Biochemist: The target is a helix-turn-helix domain-containing protein from Lactobacillaceae: MKIQTLTKEEQRLISFLPAGAERPRSQSELAALLYGNASNENKRKVRKLVNQSILDGAPVGSLHRSYNAGYFLITNEDERLAALQTLRTQSSSLIKRADKLRRTALWTN

The starting design is an 83-residue minibinder: GATYTIEINFVDDPDEKYFAITLDVDGQTVKFDIPMAWVPTREDMIDSVVAEANDSGLDLTDPEVIEAVVDVLAEKYEEALAN

Predicted structure:
Amino acid sequence: MKIQTLTKEEQRLISFLPAGAERPRSQSELAALLYGNASNENKRKVRKLVNQSILDGAPVGSLHRSYNAGYFLITNEDERLAALQTLRTQSSSLIKRADKLRRTALWTN
Amino acid sequence: GATYTIEINFVDDPDEKYFAITLDVDGQTVKFDIPMAWVPTREDMIDSVVAEANDSGLDLTDPEVIEAVVDVLAEKYEEALAN
Repeated sequence: MKIQTLTKEEQRLISFLPAGAERPRSQSELAALLYGNASNENKRKVRKLVNQSILDGAPVGSLHRSYNAGYFLITNEDERLAALQTLRTQSSSLIKRADKLRRTALWTN
Repeated sequence: GATYTIEINFVDDPDEKYFAITLDVDGQTVKFDIPMAWVPTREDMIDSVVAEANDSGLDLTDPEVIEAVVDVLAEKYEEALAN
């Protein structure tokens, strides 16, 4: 059994994320839920929180496409692979998130 | 055709490289970000521009406007890679 060391803010993010990639929750929805409105500044905070939660061991995946885009909790290996594919390019921060996500325990309800 | 203006600025944030976009279409202005990591190809740029504009409240469907935004984004992307 692994002990997660997520912050209170990260735990709150996770409480708003759907399990599985079927109906991901968008940046604007999460910004409104976490921070009170869907301003671009709050959407930016959502992305930073998601990125940090992945480094801290949360199984958070993302989809970046023309519709049904957003964030979800990774529940199986196909979803892990999909999330890893969206992290394919170039920054050292992105590489660190991918390395952590590869090892992170899958979400169980 | 539609009247539009496009401003795209690259932000080299230590944790996330992204493009800050201000788009005005026929007097409706939206602002959204597109992380560099999300758009390694032009096809990804098209998808993200449409998705993020829509997420910001602009129903972006005009192919001329989409192509114009993506052309600027692609130019800025190439400039960012040169660093």

Where does it sit?

Structural biologist: Against a basic helical stretch of the target carrying K43, R44 and R47, along with polar patches at S26 to S28 and H64 to S66, and the helix bearing T89. All structures and edit effects here are computed predictions, not measurements.

Biochemist: What does W38A do?

Structural biologist: The binder's loop residue W38 rests against target R47 and H64, hydrogen bonding to the histidine. The edit is predicted to diminish binding. Alanine only grazes H64 and the pose shifts, suggesting that the large ring helps seat the binder.

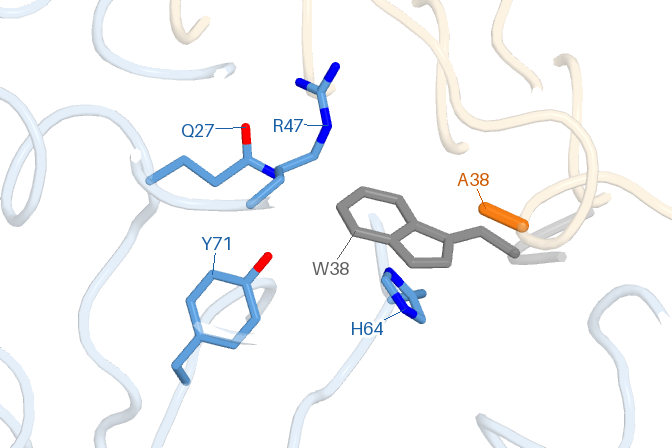
W38A near target Q27, R47, H64 and Y71, with the old side chain gray, the new one orange and target residues blue. These views use one predicted model apiece and draw its polar contacts as dashes; only those that persist from model to model count as bonds in the text.

Biochemist: And T29E together with L58F?

Structural biologist: Neither T29, in the binder's third strand, nor L58, in a loop, steadily touches the target. This design is a better predicted binder and becomes the running best. The new residues make no steady contact either. Binder W38 gains contact with target Q27, but neither edit has a clear role.

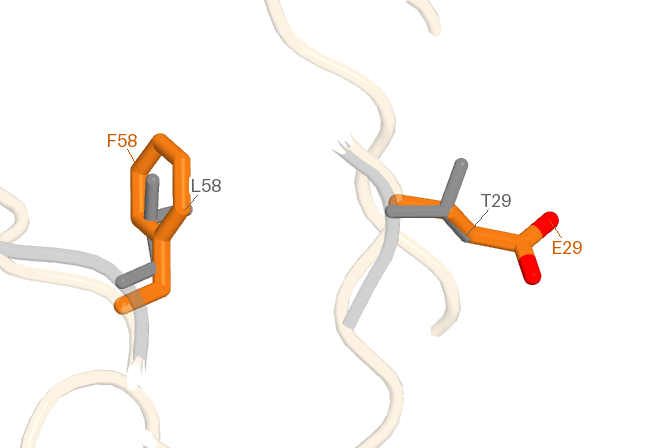
T29E and L58F, with the old binder laid onto the new pose and no target residue close enough to draw.

Biochemist: What about W38E on that background?

Structural biologist: The tryptophan now lies against target Q27, R47, H64 and Q90. Glutamate makes a poorer predicted binder. The pose shifts, and E38 meets target S92 and forms a salt bridge with K96, apparently too little to replace the ring's packing.

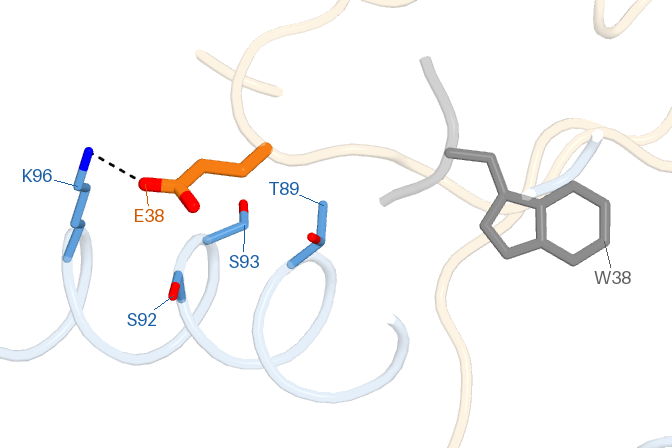
W38E near target T89, S92, S93 and K96, with the old binder laid onto the new pose.

Biochemist: How does D33E fare?

Structural biologist: D33, in the binder's third strand, touches target N40 and forms a salt bridge with R44. The edit is predicted to boost binding and is kept. E33 retains both contacts and adds a bridge to target R47, probably because the extra methylene lets its carboxylate reach both arginines.

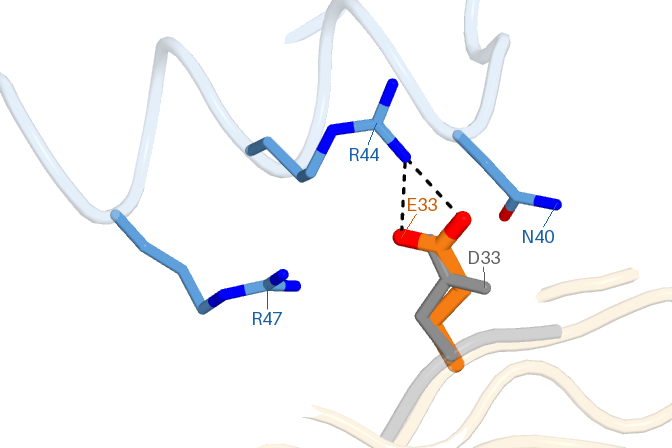
D33E beside target N40, R44 and R47.

Biochemist: What happens with D44N?

Structural biologist: D44, in the binder's first helix, only brushes target T89. Asparagine gives a better predicted binder, the new running best. Its contact is just as faint, though binder L81 now meets target K96. The local contacts don't explain why removing this charge helps.

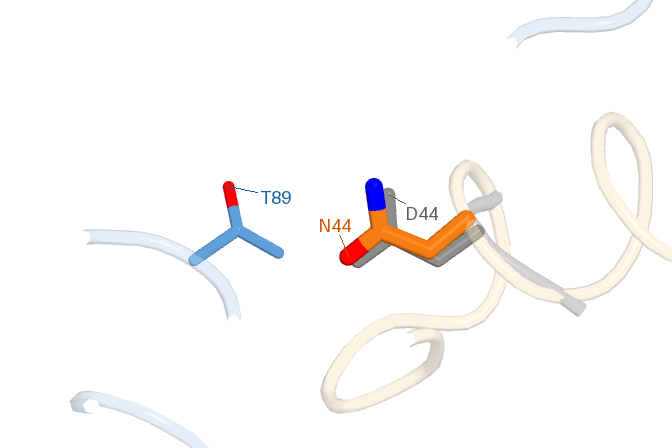
D44N beside target T89.

Biochemist: And P40R?

Structural biologist: This binder loop proline nestles against target T89 and S93, its backbone hydrogen bonding to K96. Predicted binding diminishes. Arginine instead contacts target Q90 and S91, bonding to the Q90 backbone, while binder M36 loses its backbone bond to target S93. Proline's rigidity may keep the loop aligned with that helix.

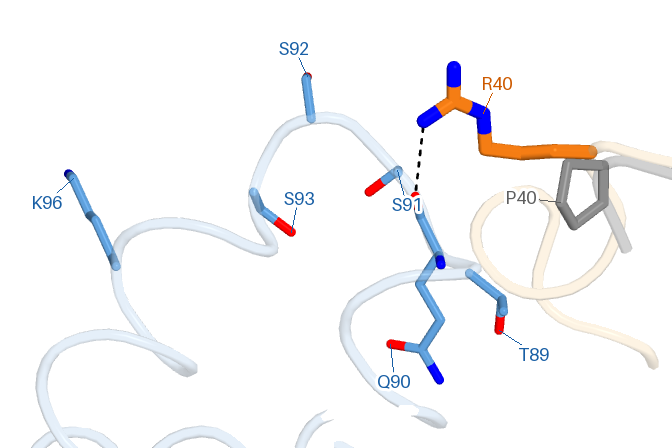
P40R among target T89, Q90, S91, S92, S93 and K96.

Biochemist: What comes of pairing E16H with M36S?

Structural biologist: E16, in the binder's second strand, forms a salt bridge with target R47, and loop residue M36 has that bond to target S93. The pair yields a poorer predicted binder. H16 touches target R44 and hydrogen bonds to R47 without the bridge, while S36 has no steady contact. Either loss could be responsible.

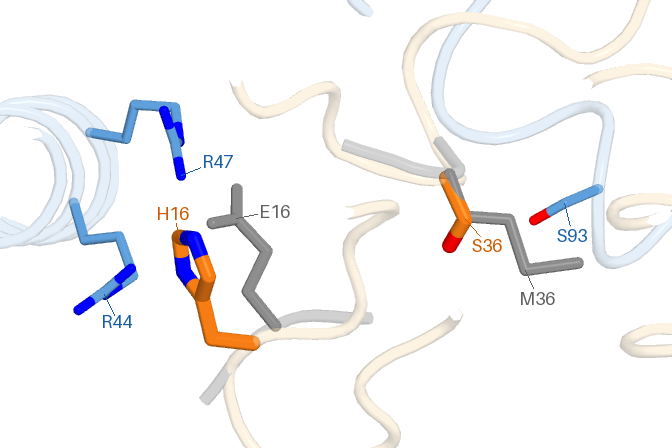
E16H and M36S with target R44, R47 and S93.

Biochemist: How about W38S with D55T?

Structural biologist: Binder W38 contacts target R47, H64 and Q90. D55, in the binder's first helix, hydrogen bonds to target S26 and S28 and pairs with the charge of K43. Together the edits are predicted to diminish binding sharply. No reliable pose emerges, so new contacts can't be assigned; plausibly two anchors vanish at once.

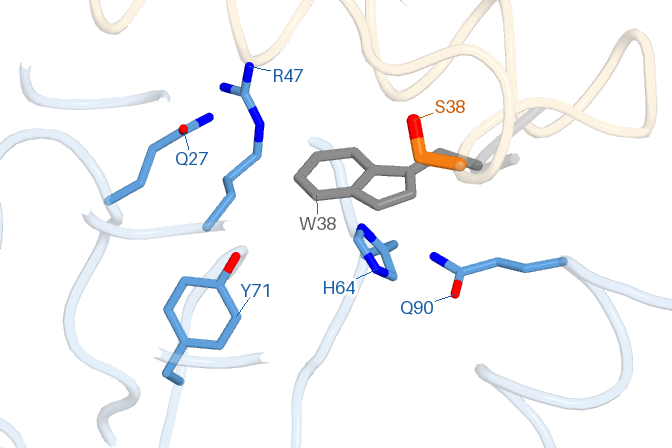
W38S with target Q27, R47, H64, Y71 and Q90.

Biochemist: What does K17Q do?

Structural biologist: K17, in the binder's second strand, lies against target R97, two positive charges side by side. Predicted binding is about the same, and the edit isn't kept. Glutamine hydrogen bonds to R97, so perhaps the repulsion costs little, or the new bond merely offsets lost packing.

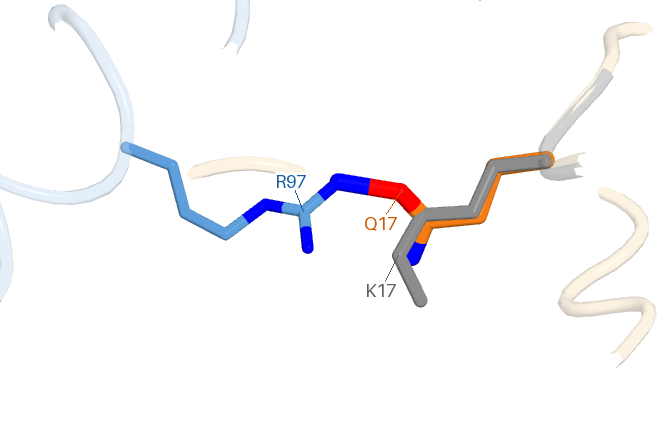
K17Q beside target R97.

Biochemist: And D15N combined with N44D?

Structural biologist: The binder's loop residue D15 forms a salt bridge with target K48, while N44 skims target T89. This design is a poorer predicted binder. N15 still touches K48 but loses the bridge, and D44 stays marginal. Undoing the helpful D44N probably contributes, so the bridge's own worth is uncertain.

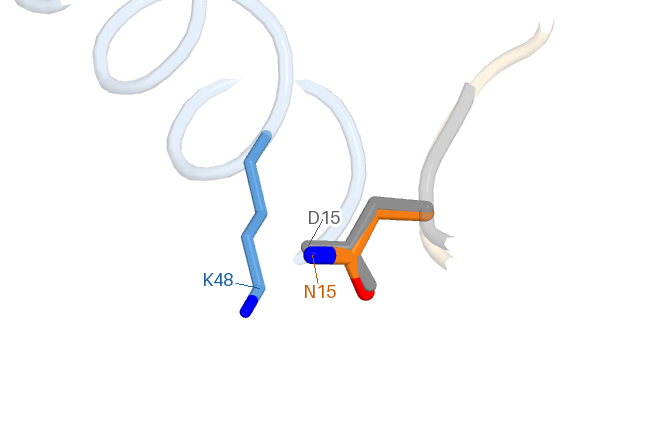
D15N beside target K48.

Biochemist: Where does N54R lead?

Structural biologist: N54, in the binder's first helix, has no steady partner. Arginine leaves predicted binding essentially unchanged, so the running best stands. It hydrogen bonds to the backbone of target S66, while binder K31 loses its backbone bond to target N40, possibly an even trade.

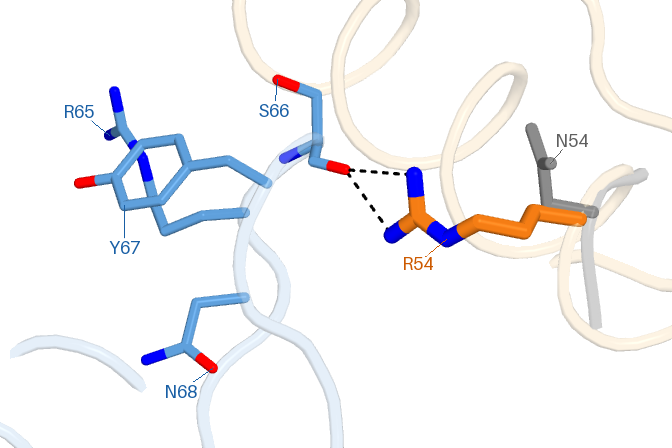
N54R near target R65, S66, Y67 and N68.

Biochemist: What about E16Q plus D55H?

Structural biologist: Binder E16 pairs with target R47, and binder D55 with target K43, S26 and S28. The result is a far poorer predicted binder. Q16 hydrogen bonds to R47, while H55 touches target S26 and A69 and bonds to S28 through its own backbone. Both salt bridges are gone, a likely cause, though their shares can't be separated.

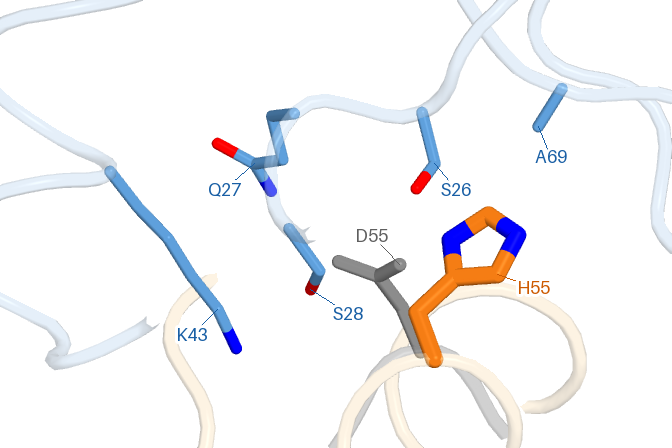
D55H among target S26, Q27, S28, K43 and A69.

Biochemist: And E16P alone?

Structural biologist: Again the binder's glutamate starts out bridged to target R47. Proline is predicted to diminish binding. It makes no steady contact, and neighboring binder D15 loses its bridge to target K48. Besides removing a charge, proline may distort the strand.

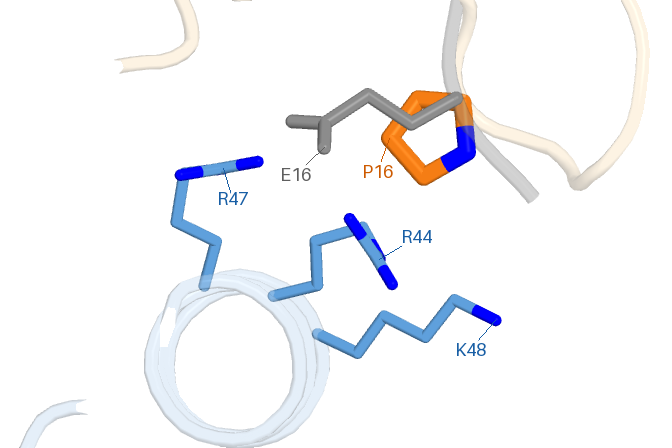
E16P near target R44, R47 and K48.

Biochemist: How does W38F compare?

Structural biologist: The binder's tryptophan lies against target R47, H64 and Q90, with a hydrogen bond to H64. Phenylalanine makes a poorer predicted binder. It touches all three but cannot form that bond, which suggests the indole's NH, its greater size, or both matter.

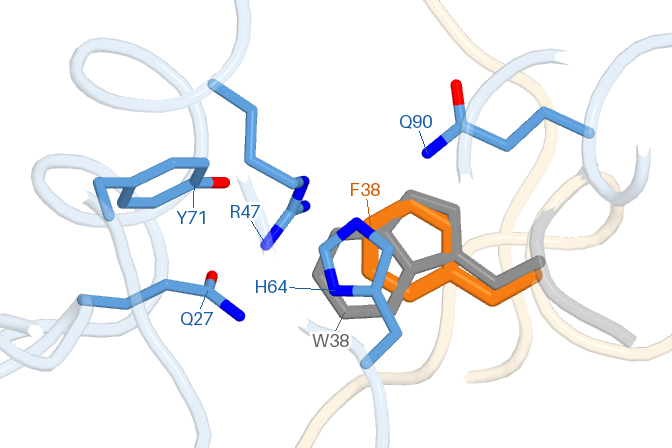
W38F among target Q27, R47, H64, Y71 and Q90.

Biochemist: What happens with E52F?

Structural biologist: E52, in the binder's first helix, hydrogen bonds to target Q27. The edit is predicted to diminish binding. Phenylalanine leans on Q27 without the bond, and several contacts elsewhere drop away. The target's amide seems to prefer a polar partner.

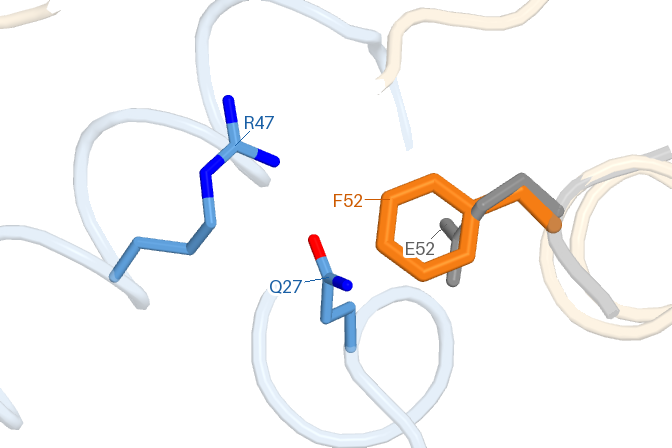
E52F near target Q27 and R47.

Biochemist: And Y77H?

Structural biologist: Y77, in the binder's second helix, hydrogen bonds to target S93. The design is a comparable predicted binder and isn't carried forward. Histidine has no steady contact, and binder L81 parts from target K96, so these interactions appear dispensable.

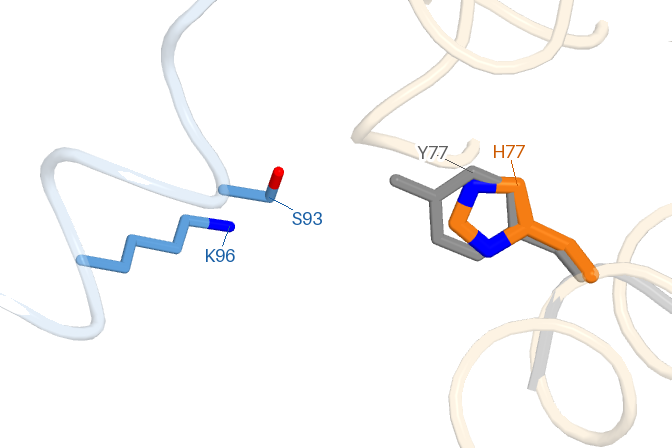
Y77H near target S93 and K96.

Biochemist: What does E52P do?

Structural biologist: It replaces the same binder glutamate that bonds to target Q27. Predicted binding diminishes greatly. Proline has no lasting contact with the target, and lacking a backbone NH it probably disturbs the helix that also carries binder D55. That could explain why it costs more than phenylalanine.

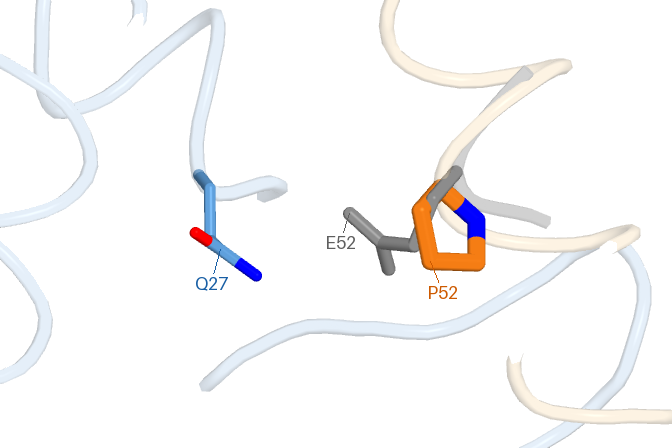
E52P beside target Q27.

Biochemist: How about D47Q?

Structural biologist: D47, in the binder's first helix, rests against target R65 and S66. Predicted binding holds about level, and the running best stays. Glutamine keeps both contacts and adds hydrogen bonds to S66, including its backbone; these may simply replace bonds to water.

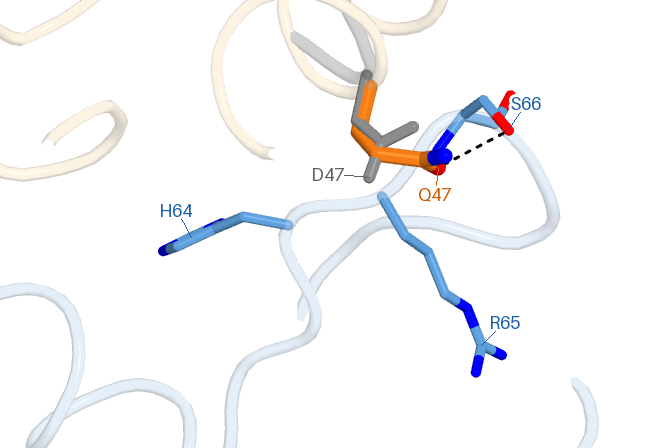
D47Q near target H64, R65 and S66.

Biochemist: Which design is best overall?

Structural biologist: The one carrying T29E, D33E, D44N and L58F, a far better predicted binder than the start: GATYTIEINFVDDPDEKYFAITLDVDGQEVKFEIPMAWVPTRENMIDSVVAEANDSGFDLTDPEVIEAVVDVLAEKYEEALAN

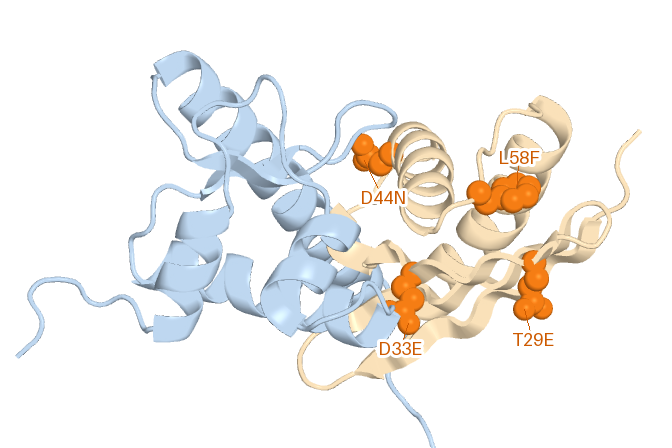
The final complex, with the target pale blue, the binder pale orange and side chains that differ from the start as orange spheres.

Biochemist: So what does this target want from a binder?

Structural biologist: The predictions favor acidic side chains facing its basic helix: binder E33 reaching target R44 and R47, binder E16 paired with target R47, and binder D55 joining target K43 to S26 and S28. The evidence is cleanest for E33, since D55 changes only in paired edits and the lone single edit at E16 introduces proline.

They also favor tryptophan at binder position 38, for broad packing and a hydrogen bond, proline at 40 against the target's T89 helix, and glutamate at 52 as a polar partner for target Q27. Asparagine at binder position 44 and the T29E and L58F pair help for reasons the contacts leave unclear.

The predictions argue against shrinking binder W38, stripping away the salt-bridging acids, or putting proline at positions 16 or 52. An extra hydrogen bond is not enough in itself: those added at binder positions 17, 47 and 54 leave predicted binding about where it is.